The starting design is a nanobody (VHH) set against large ribosomal subunit protein bL27. All structures and outcomes here are computed, so "better" and "poorer" reflect predictions, not measured affinities.

Target: MAHKKAGGSSRNGRDSEGRRLGVKKFGGEIVVSGNIILRQRGTKYHPGANVGLGKDHTIFATTPGNVKFHKGFRGRMFVSVVAEA

Starting design: QVQLQESGGGLVQAGGSLRLSCTASGRTSSIFLMGWFRQAPGKEREFVATVSSSVDYTDYADSVKGRFTISRDNAKNTVYLQMNSLKPEDTAVYYCAAMRGGYRDSEPVESYWGQGTQVTVSS

Predicted starting complex, target first:
């Protein structure tokens, strides 16, 4: 959390949105269903296989497996969970 | 591994509507994304719309927002593109595309394409 929120007014909207944005699980990390993989303001990362997309654009695992970041259509970045065979 | 079959193309007057369908067969259980691209003569293939197989998420090219709607019937492995308020510049071969794999290390993410269906919008 950068100090760019200095000066009181920048703290408005930090309740549930006050959770830190960014990637929470790196590629290759093991996750279980429900684990949050990343939080974002928009869809910088797009949902691939075995993930869900929350209304706040959070990407979370829907199955156990390993996180994988990969390109998809339009060169957009996608996040999938790869279940081990 | 995945075959995509488009249908619904044809000739329509400007301002008209057309609905494209694309049915996937083969190894469809690991498809996570389907969508539409189009290519007019002398132009590069361009993105039109895409829909996730598992979440309520769609994306559209700016040129078609508000006129085209993509939808999916997971039970039929089919994606639809409803094209309304068609313009002559929408004339193109429309290609269905799908992405699958990435569910296991032995299944790389791959793209698949249909043979295309012609849409012609006359003025």
């Amino acid at each position: 959390m950068a100090h760019k929120k200095a000066g009181g007014s920048s703290r408005n909207g930090r309740d549930s949105e006050g959770r830190r944005l960014g990637v929470k699980k790196f590629g290759g990390e093991i996750v279980v269903s429900g684990n949050i993989i990343l939080r974002q303001r928009g869809t910088k990362y797009h949902p691939g296989a075995n993930v869900g997309l929350g209304k706040d654009h959070t990407i979370f695992a829907t199955t156990p497996g390993n996180v994988k970041f990969h390109k998809g259509f339009r060169g957009r970045m996608f996040v999938s969970v790869v279940a081990e065979a | 591994q995945v075959q995509l079959q488009e249908s619904g193309g044809g000739l329509v007057q400007a301002g008209g509507s057309l609905r494209l369908s694309c049915t996937a067969s083969g190894r469809t259980s690991s498809i996570f994304l389907m969508g539409w691209f189009r290519q007019a003569p002398g132009k590069e293939r361009e993105f039109v719309a895409t829909v996730s197989s598992s979440v309520d998420y769609t994306d559209y090219a700016d040129s078609v927002k508000g006129r085209f709607t993509i939808s999916r019937d997971n039970a039929k492995n089919t994606v639809y593109l409803q094209m309304n308020s068609l313009k002559p510049e929408d004339t193109a071969v429309y290609y269905c595309a799908a992405m699958r794999g990435g569910y296991r290390d032995s299944e790389p993410v791959e793209s698949y394409w249909g043979q295309g269906t012609q849409v012609t919008v006359s003025s």

Numbering runs sequentially along each chain, not by an antibody scheme. The binder gathers L33 (CDR1), F37 (framework), and A97 and M99 (CDR3) around target F73. Binder F32 lies against target G48, A49 and H70, and binder V109 also meets H70. From CDR2, V55 and Y57 rest on target P47, while D59 forms salt bridges with target R74 and R76.

The first design combines G35R in CDR1 with Y57P in CDR2. Binder G35 grazes target F73, while Y57 hydrogen-bonds to target H46 and leans on H46 and P47. The result is a poorer predicted binder, with no reliable placement on the target. Proline gives up the tyrosine's ring and hydroxyl, and arginine brings charge to a hydrophobic spot, so either could be responsible.

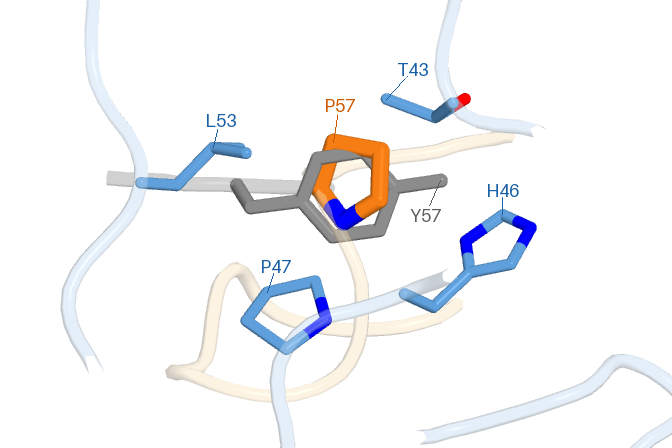
Y57P laid onto the earlier pose near target H46 and P47, with the old side chain gray, the new one orange and target residues blue. Each close-up shows one of several predicted models, with close polar atoms joined by dashes; the text goes by what most predictions agree on, which may be fewer bonds.

Again from the start, the binder takes L33G and T50V. L33 sits against target F73 and F78, and T50 in CDR2 only brushes F73. These swaps are predicted to diminish binding, and no dependable pose emerges. Glycine probably leaves a gap beside the two aromatic rings, though the effect of the valine cannot be separated.

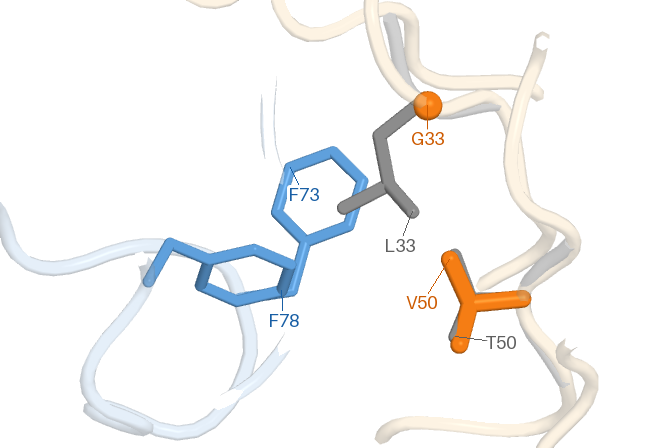
L33G and T50V laid onto the earlier pose, with target F73 and F78.

Next come F32W and M99L. Binder F32 covers target G48, A49 and H70, and M99 lies on target G72 and F73. This is a better predicted binder and becomes the best design so far. W32 contacts target H70, K71, G72 and F78, while L99 keeps the methionine's partners. Binder S52 gains a hydrogen bond to the backbone of target P47, although V55 and V109 lose their packing. The broader ring or the less flexible leucine may fit this surface more snugly.

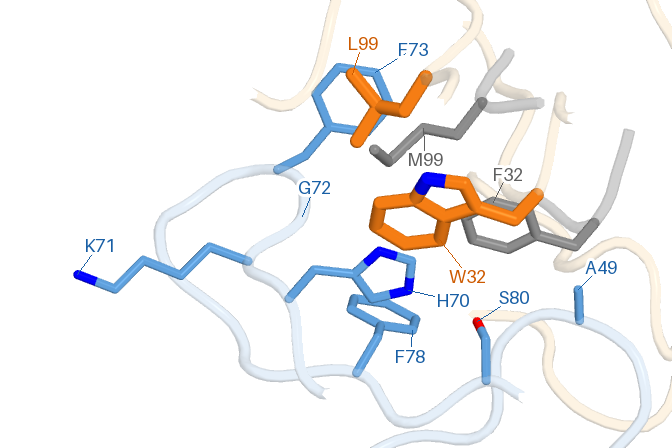
F32W and M99L beside target H70, K71, G72, F73 and F78.

With both swaps carried forward, the next design adds L33W and G102A. Binder L33 touches target F73 and F78, and G102 in CDR3 skims target H70. Predicted binding drops sharply, and the binder has no convincing position. Tryptophan may be too large for the space leucine fills, or alanine may restrict a turn in the loop.

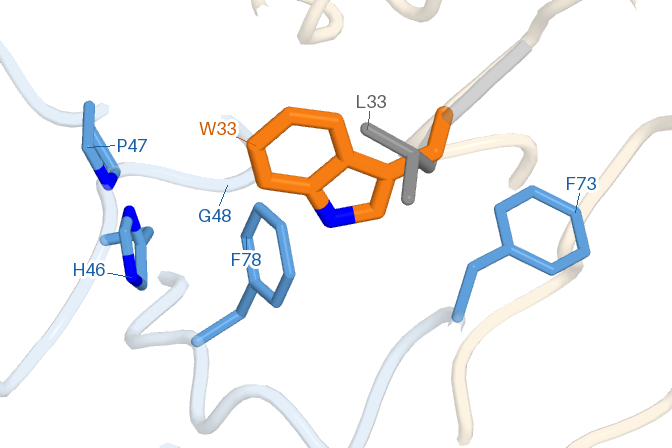
L33W laid onto the earlier pose, among target P47, G48, F73 and F78.

D59E and V109E each place a glutamate on the binder. D59 pairs with target R74 and R76, while V109 now only brushes target H70. The design is a much poorer predicted binder, without a trustworthy pose. E59 keeps the charge but adds length, which could misalign the salt bridges, and E109 may be costly to bury.

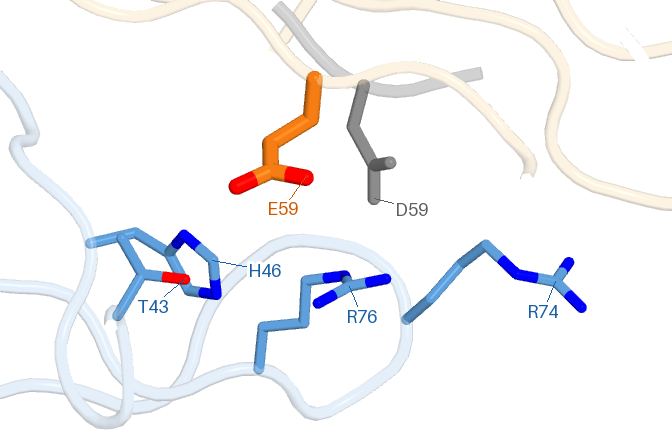
D59E near target R74 and R76.

L99F and Y103W both enlarge CDR3 side chains. Binder L99 rests on target G72 and F73, and Y103 on target H70 and V82. Together they are predicted to diminish binding greatly. The model finds no secure arrangement, so crowding at either site is only a plausible guess.

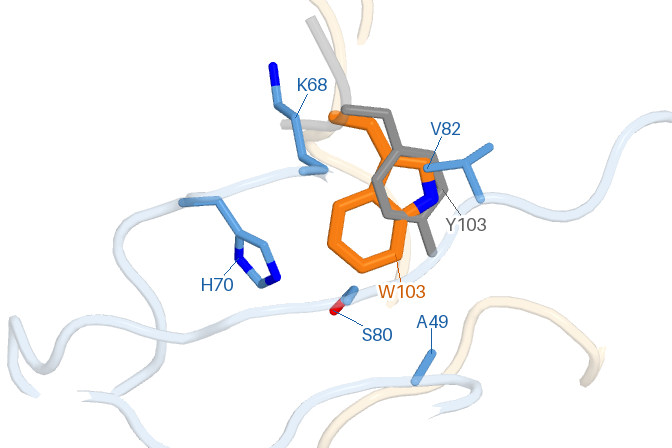
Y103W near target K68, H70 and V82.

Another design replaces a pair of binder tyrosines through Y57R and Y103N. Y57 lies along target H46, P47 and F78, and Y103 meets target H70 and V82. This is a far poorer predicted binder, and its placement is uncertain. Both swaps trade a flat ring for a more polar group, probably sacrificing packing, and R57 may also be repelled by target R76.

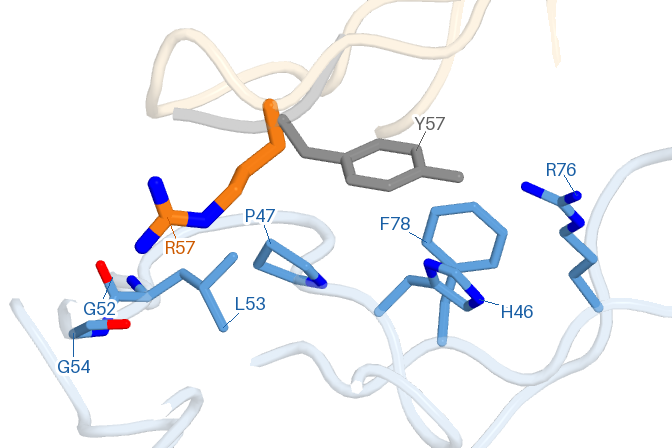
Y57R laid onto the earlier pose, near target H46, P47, R76 and F78.

D56G is then paired with Y103L. Binder D56 in CDR2 lightly touches target V51, G52 and L53, while Y103 contacts target H70 and V82. Predicted binding is essentially unchanged, and the swaps are not kept. G56 makes no lasting contact, and L103 holds only H70. Binder R104 takes over on target V82, and binder S54 packs against target V51 and hydrogen-bonds to its backbone, which may offset the losses.

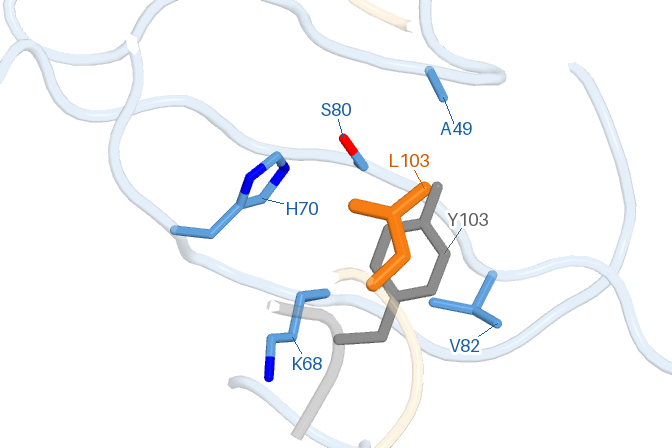
Y103L beside target H70 and V82.

L99I and Y103I put isoleucine at two CDR3 sites, where L99 meets target G72 and F73 and Y103 meets target H70 and V82. The swaps are predicted to diminish binding severely, leaving no well-defined complex. Since leucine can be accommodated at both sites, shape seems to matter: isoleucine branches nearer the backbone and may fit one or both badly.

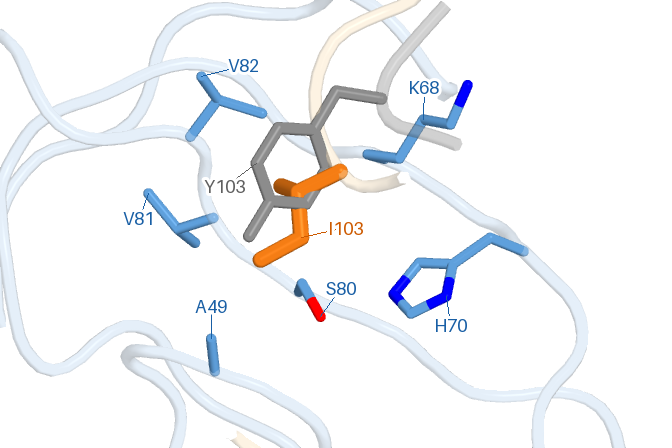
Y103I near target H70, S80 and V82.

S54G is tried alone, removing a CDR2 side chain that just reaches target P47, G48 and V51. It gives a poorer predicted binder. G54 has no stable partner, and binder Y57 leaves target F78 and gains contact with target L53. Despite its light touch, the serine probably helps position the loop, which glycine would loosen.

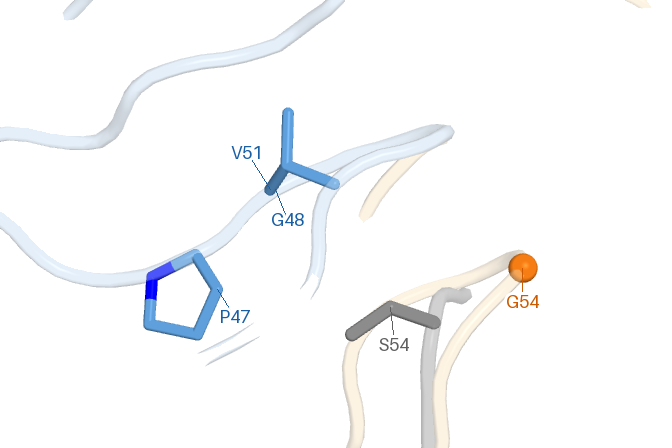
S54G beside target P47, G48 and V51.

The following design carries S53L and A97K. Binder S53 skims target G48 and A49, and A97 sits against target F73. Binding is predicted to be much weaker, and no pose is credible. A long, charged lysine seems ill suited to the hydrophobic cluster around F73, though leucine could also crowd the target's loop.

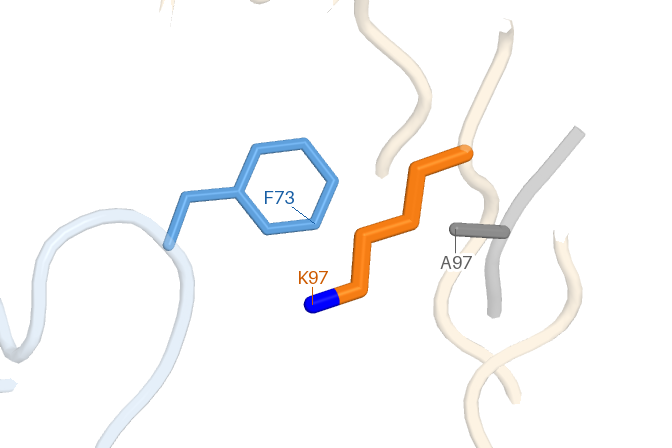
A97K next to target F73.

S54Y comes with A98S. Binder S54 makes faint contact with target P47, G48 and V51, as A98 in CDR3 does with target F73. This design is a far poorer predicted binder, with no settled position. Tyrosine may not fit so close to the target's backbone, and serine may disturb the base of CDR3.

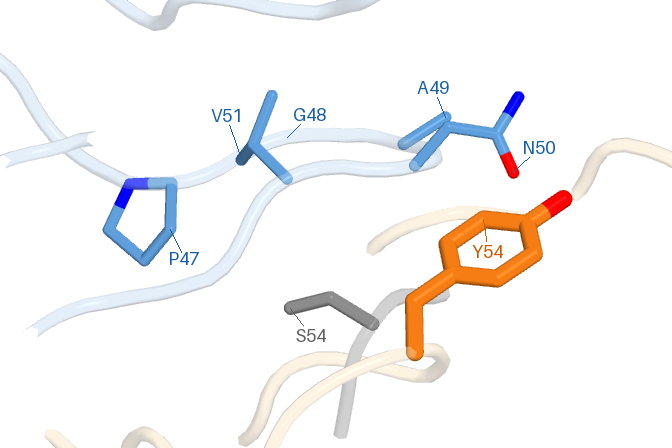
S54Y against the target stretch from P47 to V51.

W32F restores the starting residue in CDR1, alongside G101V in CDR3. Binder W32 spans target H70, K71, G72 and F78, while G101 hardly reaches H70. The pair is predicted to boost binding, making this the best design so far. F32 regains target G48 and A49 while keeping H70, G72 and F78, and V101 nestles against target K68, H70 and V82. Binder Y103 extends to target A83 and E84 and V109 returns to H70, although S52 and Y57 lose their contacts with target P47. Valine plausibly fills space that glycine left empty, but its share of the gain is not isolated.

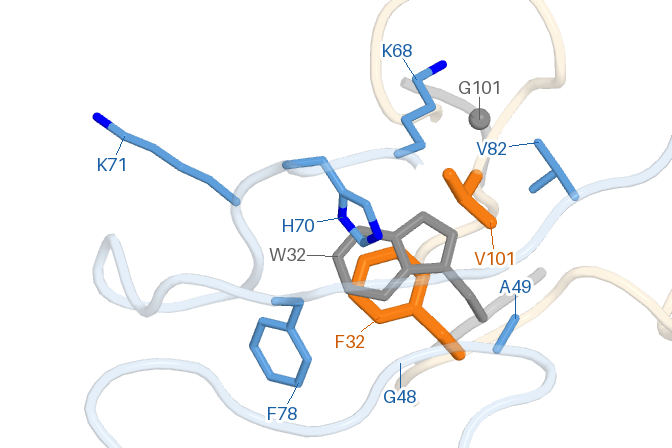
W32F and G101V with target G48, A49, K68, H70, F78 and V82.

The binder, now carrying F32, L99 and V101, receives L99F and Y103V. L99 contacts target G72 and F73, and Y103 stretches across target V82, A83 and E84. The outcome is a poorer predicted binder. F99 finds no consistent partner and V103 touches only E84. Binder L33 and T50 come off target F73, and Y60 loses a backbone hydrogen bond to target R74, though S29 gains one to target N50. The phenylalanine may unsettle the F73 cluster, while valine looks too short to replace the tyrosine.

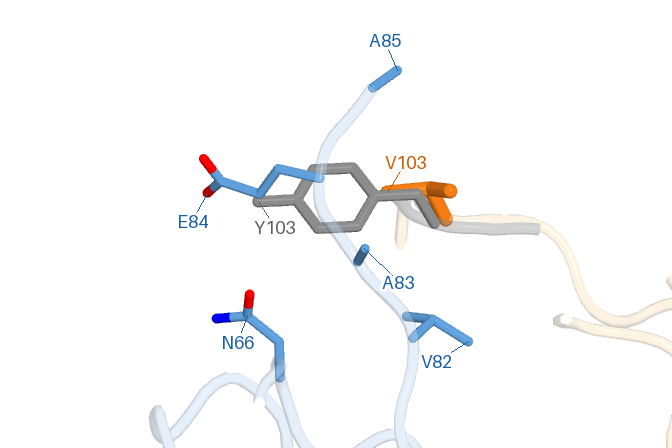
Y103V near target V82, A83 and E84.

L33Y and Y103K are tried on the same parent. Binder L33 touches target G72, F73 and F78, and Y103 covers target V82, A83 and E84. These swaps are predicted to diminish binding substantially. Y33 retains F73 and F78, but K103 makes no persistent contact, even with acidic E84, and binder V101 slips off target V82. Lost CDR3 packing is a likely cause, with the bulkier Y33 possibly contributing.

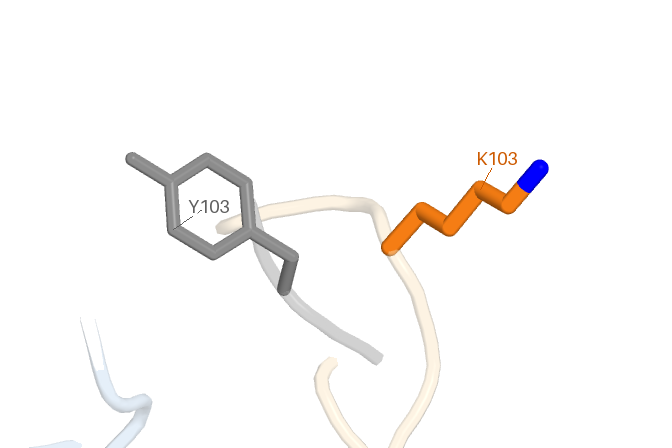
Y103K, with the old binder laid onto the new pose and no target residue close enough to be drawn.

The next swaps are F32Y and V101R. Binder F32 lies among target G48, A49, H70, G72 and F78, and V101 against target K68, H70 and V82. The design is a much poorer predicted binder, and the pose moves. Y32 has no regular contact, R101 merely grazes target R20, and binder Y103 leaves target V82, A83 and E84. Arginine probably fits badly beside positively charged K68, and the added hydroxyl at 32 may be hard to bury.

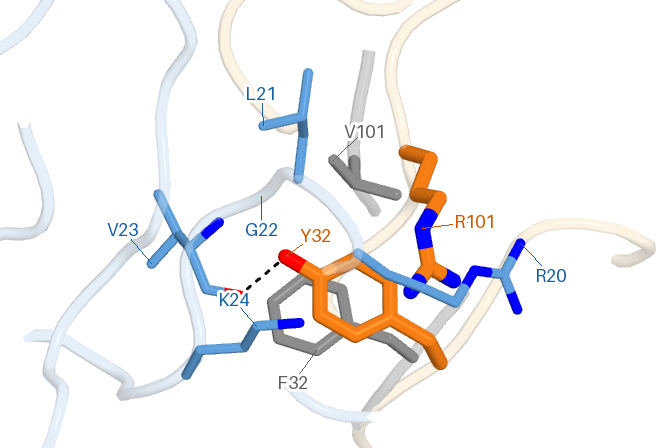
F32Y and V101R, with the old binder laid onto the new pose, near target R20 through K24.

G35N is combined with S54D. Binder G35 is in slight contact with target F73, and S54 now hydrogen-bonds to the backbone of target G48. Predicted binding declines. N35 packs against F73, and D54 bonds to the backbone of target N50 instead. Binder S29 gains a hydrogen bond to N50 and Y57 one to target R76, while L33 and T50 leave F73 and Y57 leaves target F78. A polar amide may be a poor neighbor for the ring, or aspartate a poor substitute for serine beside backbone carbonyls.

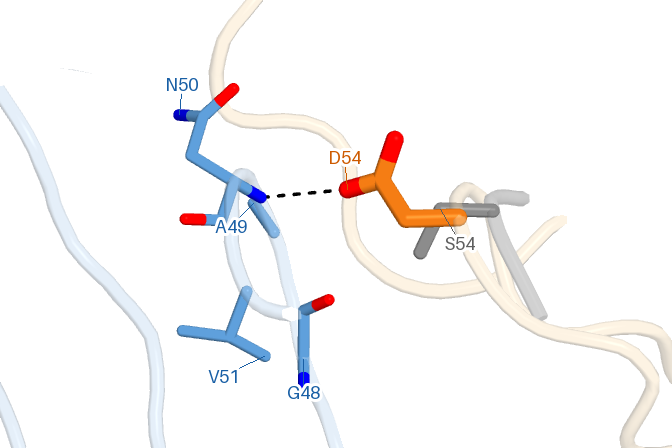
S54D beside target G48, A49, N50 and V51.

G35L is made on its own, replacing the binder glycine that grazes target F73. It yields a better predicted binder and is kept. L35 packs against F73, binder S54 adds a hydrogen bond to the backbone of target V51, and S29 bonds through its backbone to target N50. Binder L33 and T50 again leave F73, and Y57 leaves F78, so those losses alone cannot explain the previous decline. Leucine probably gives the ring a hydrophobic partner that glycine, asparagine and arginine cannot offer.

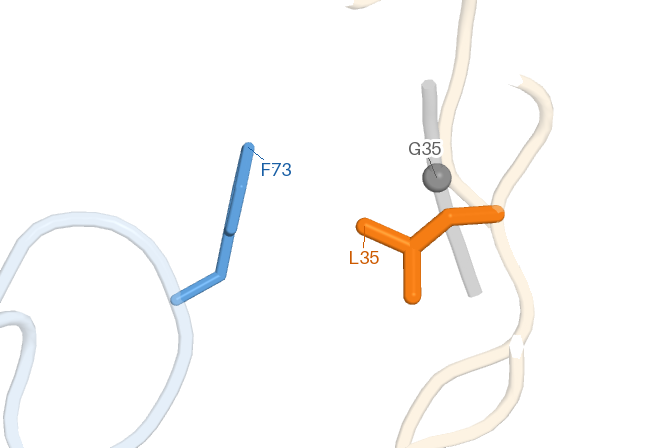
G35L next to target F73.

The best design overall carries G35L, M99L and G101V. It is a far better predicted binder than the start, although its modelled interface is only moderately confident.

Final design: QVQLQESGGGLVQAGGSLRLSCTASGRTSSIFLMLWFRQAPGKEREFVATVSSSVDYTDYADSVKGRFTISRDNAKNTVYLQMNSLKPEDTAVYYCAALRVGYRDSEPVESYWGQGTQVTVSS

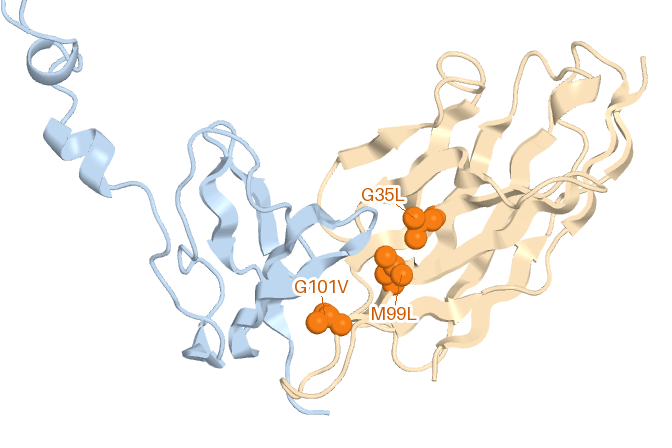
The whole final complex, with the target pale blue, the binder pale orange and side chains that differ from the start as orange spheres.

The predictions favor a binder that surrounds target F73 with hydrophobic side chains of the right size: L35 and L99, backed by framework F37 and F47, with L33 on neighboring target F78. Binder F32 bridges the target's G48–A49 loop and its H70 and G72. In CDR3, compact V101 suits target K68 and H70, and Y103 spreads over target N66, V82, A83 and E84 while its backbone bonds to K68. Small, polar S54 suits the backbone of target G48 and V51, with binder V55 resting on target P47 and G52. Aspartates meet the positive charges, binder D59 pairing with target R76 and D105 with target K68.

The predictions disfavor glycine in place of S54. Evidence from paired swaps, which is less certain, also argues against charged or polar groups facing target F73, large rings at binder positions 33, 54 and 99, tyrosine at 32 and arginine at 101. It likewise supports keeping Y57, D59 and Y103, where only leucine at 103 appears in a design that holds its predicted binding.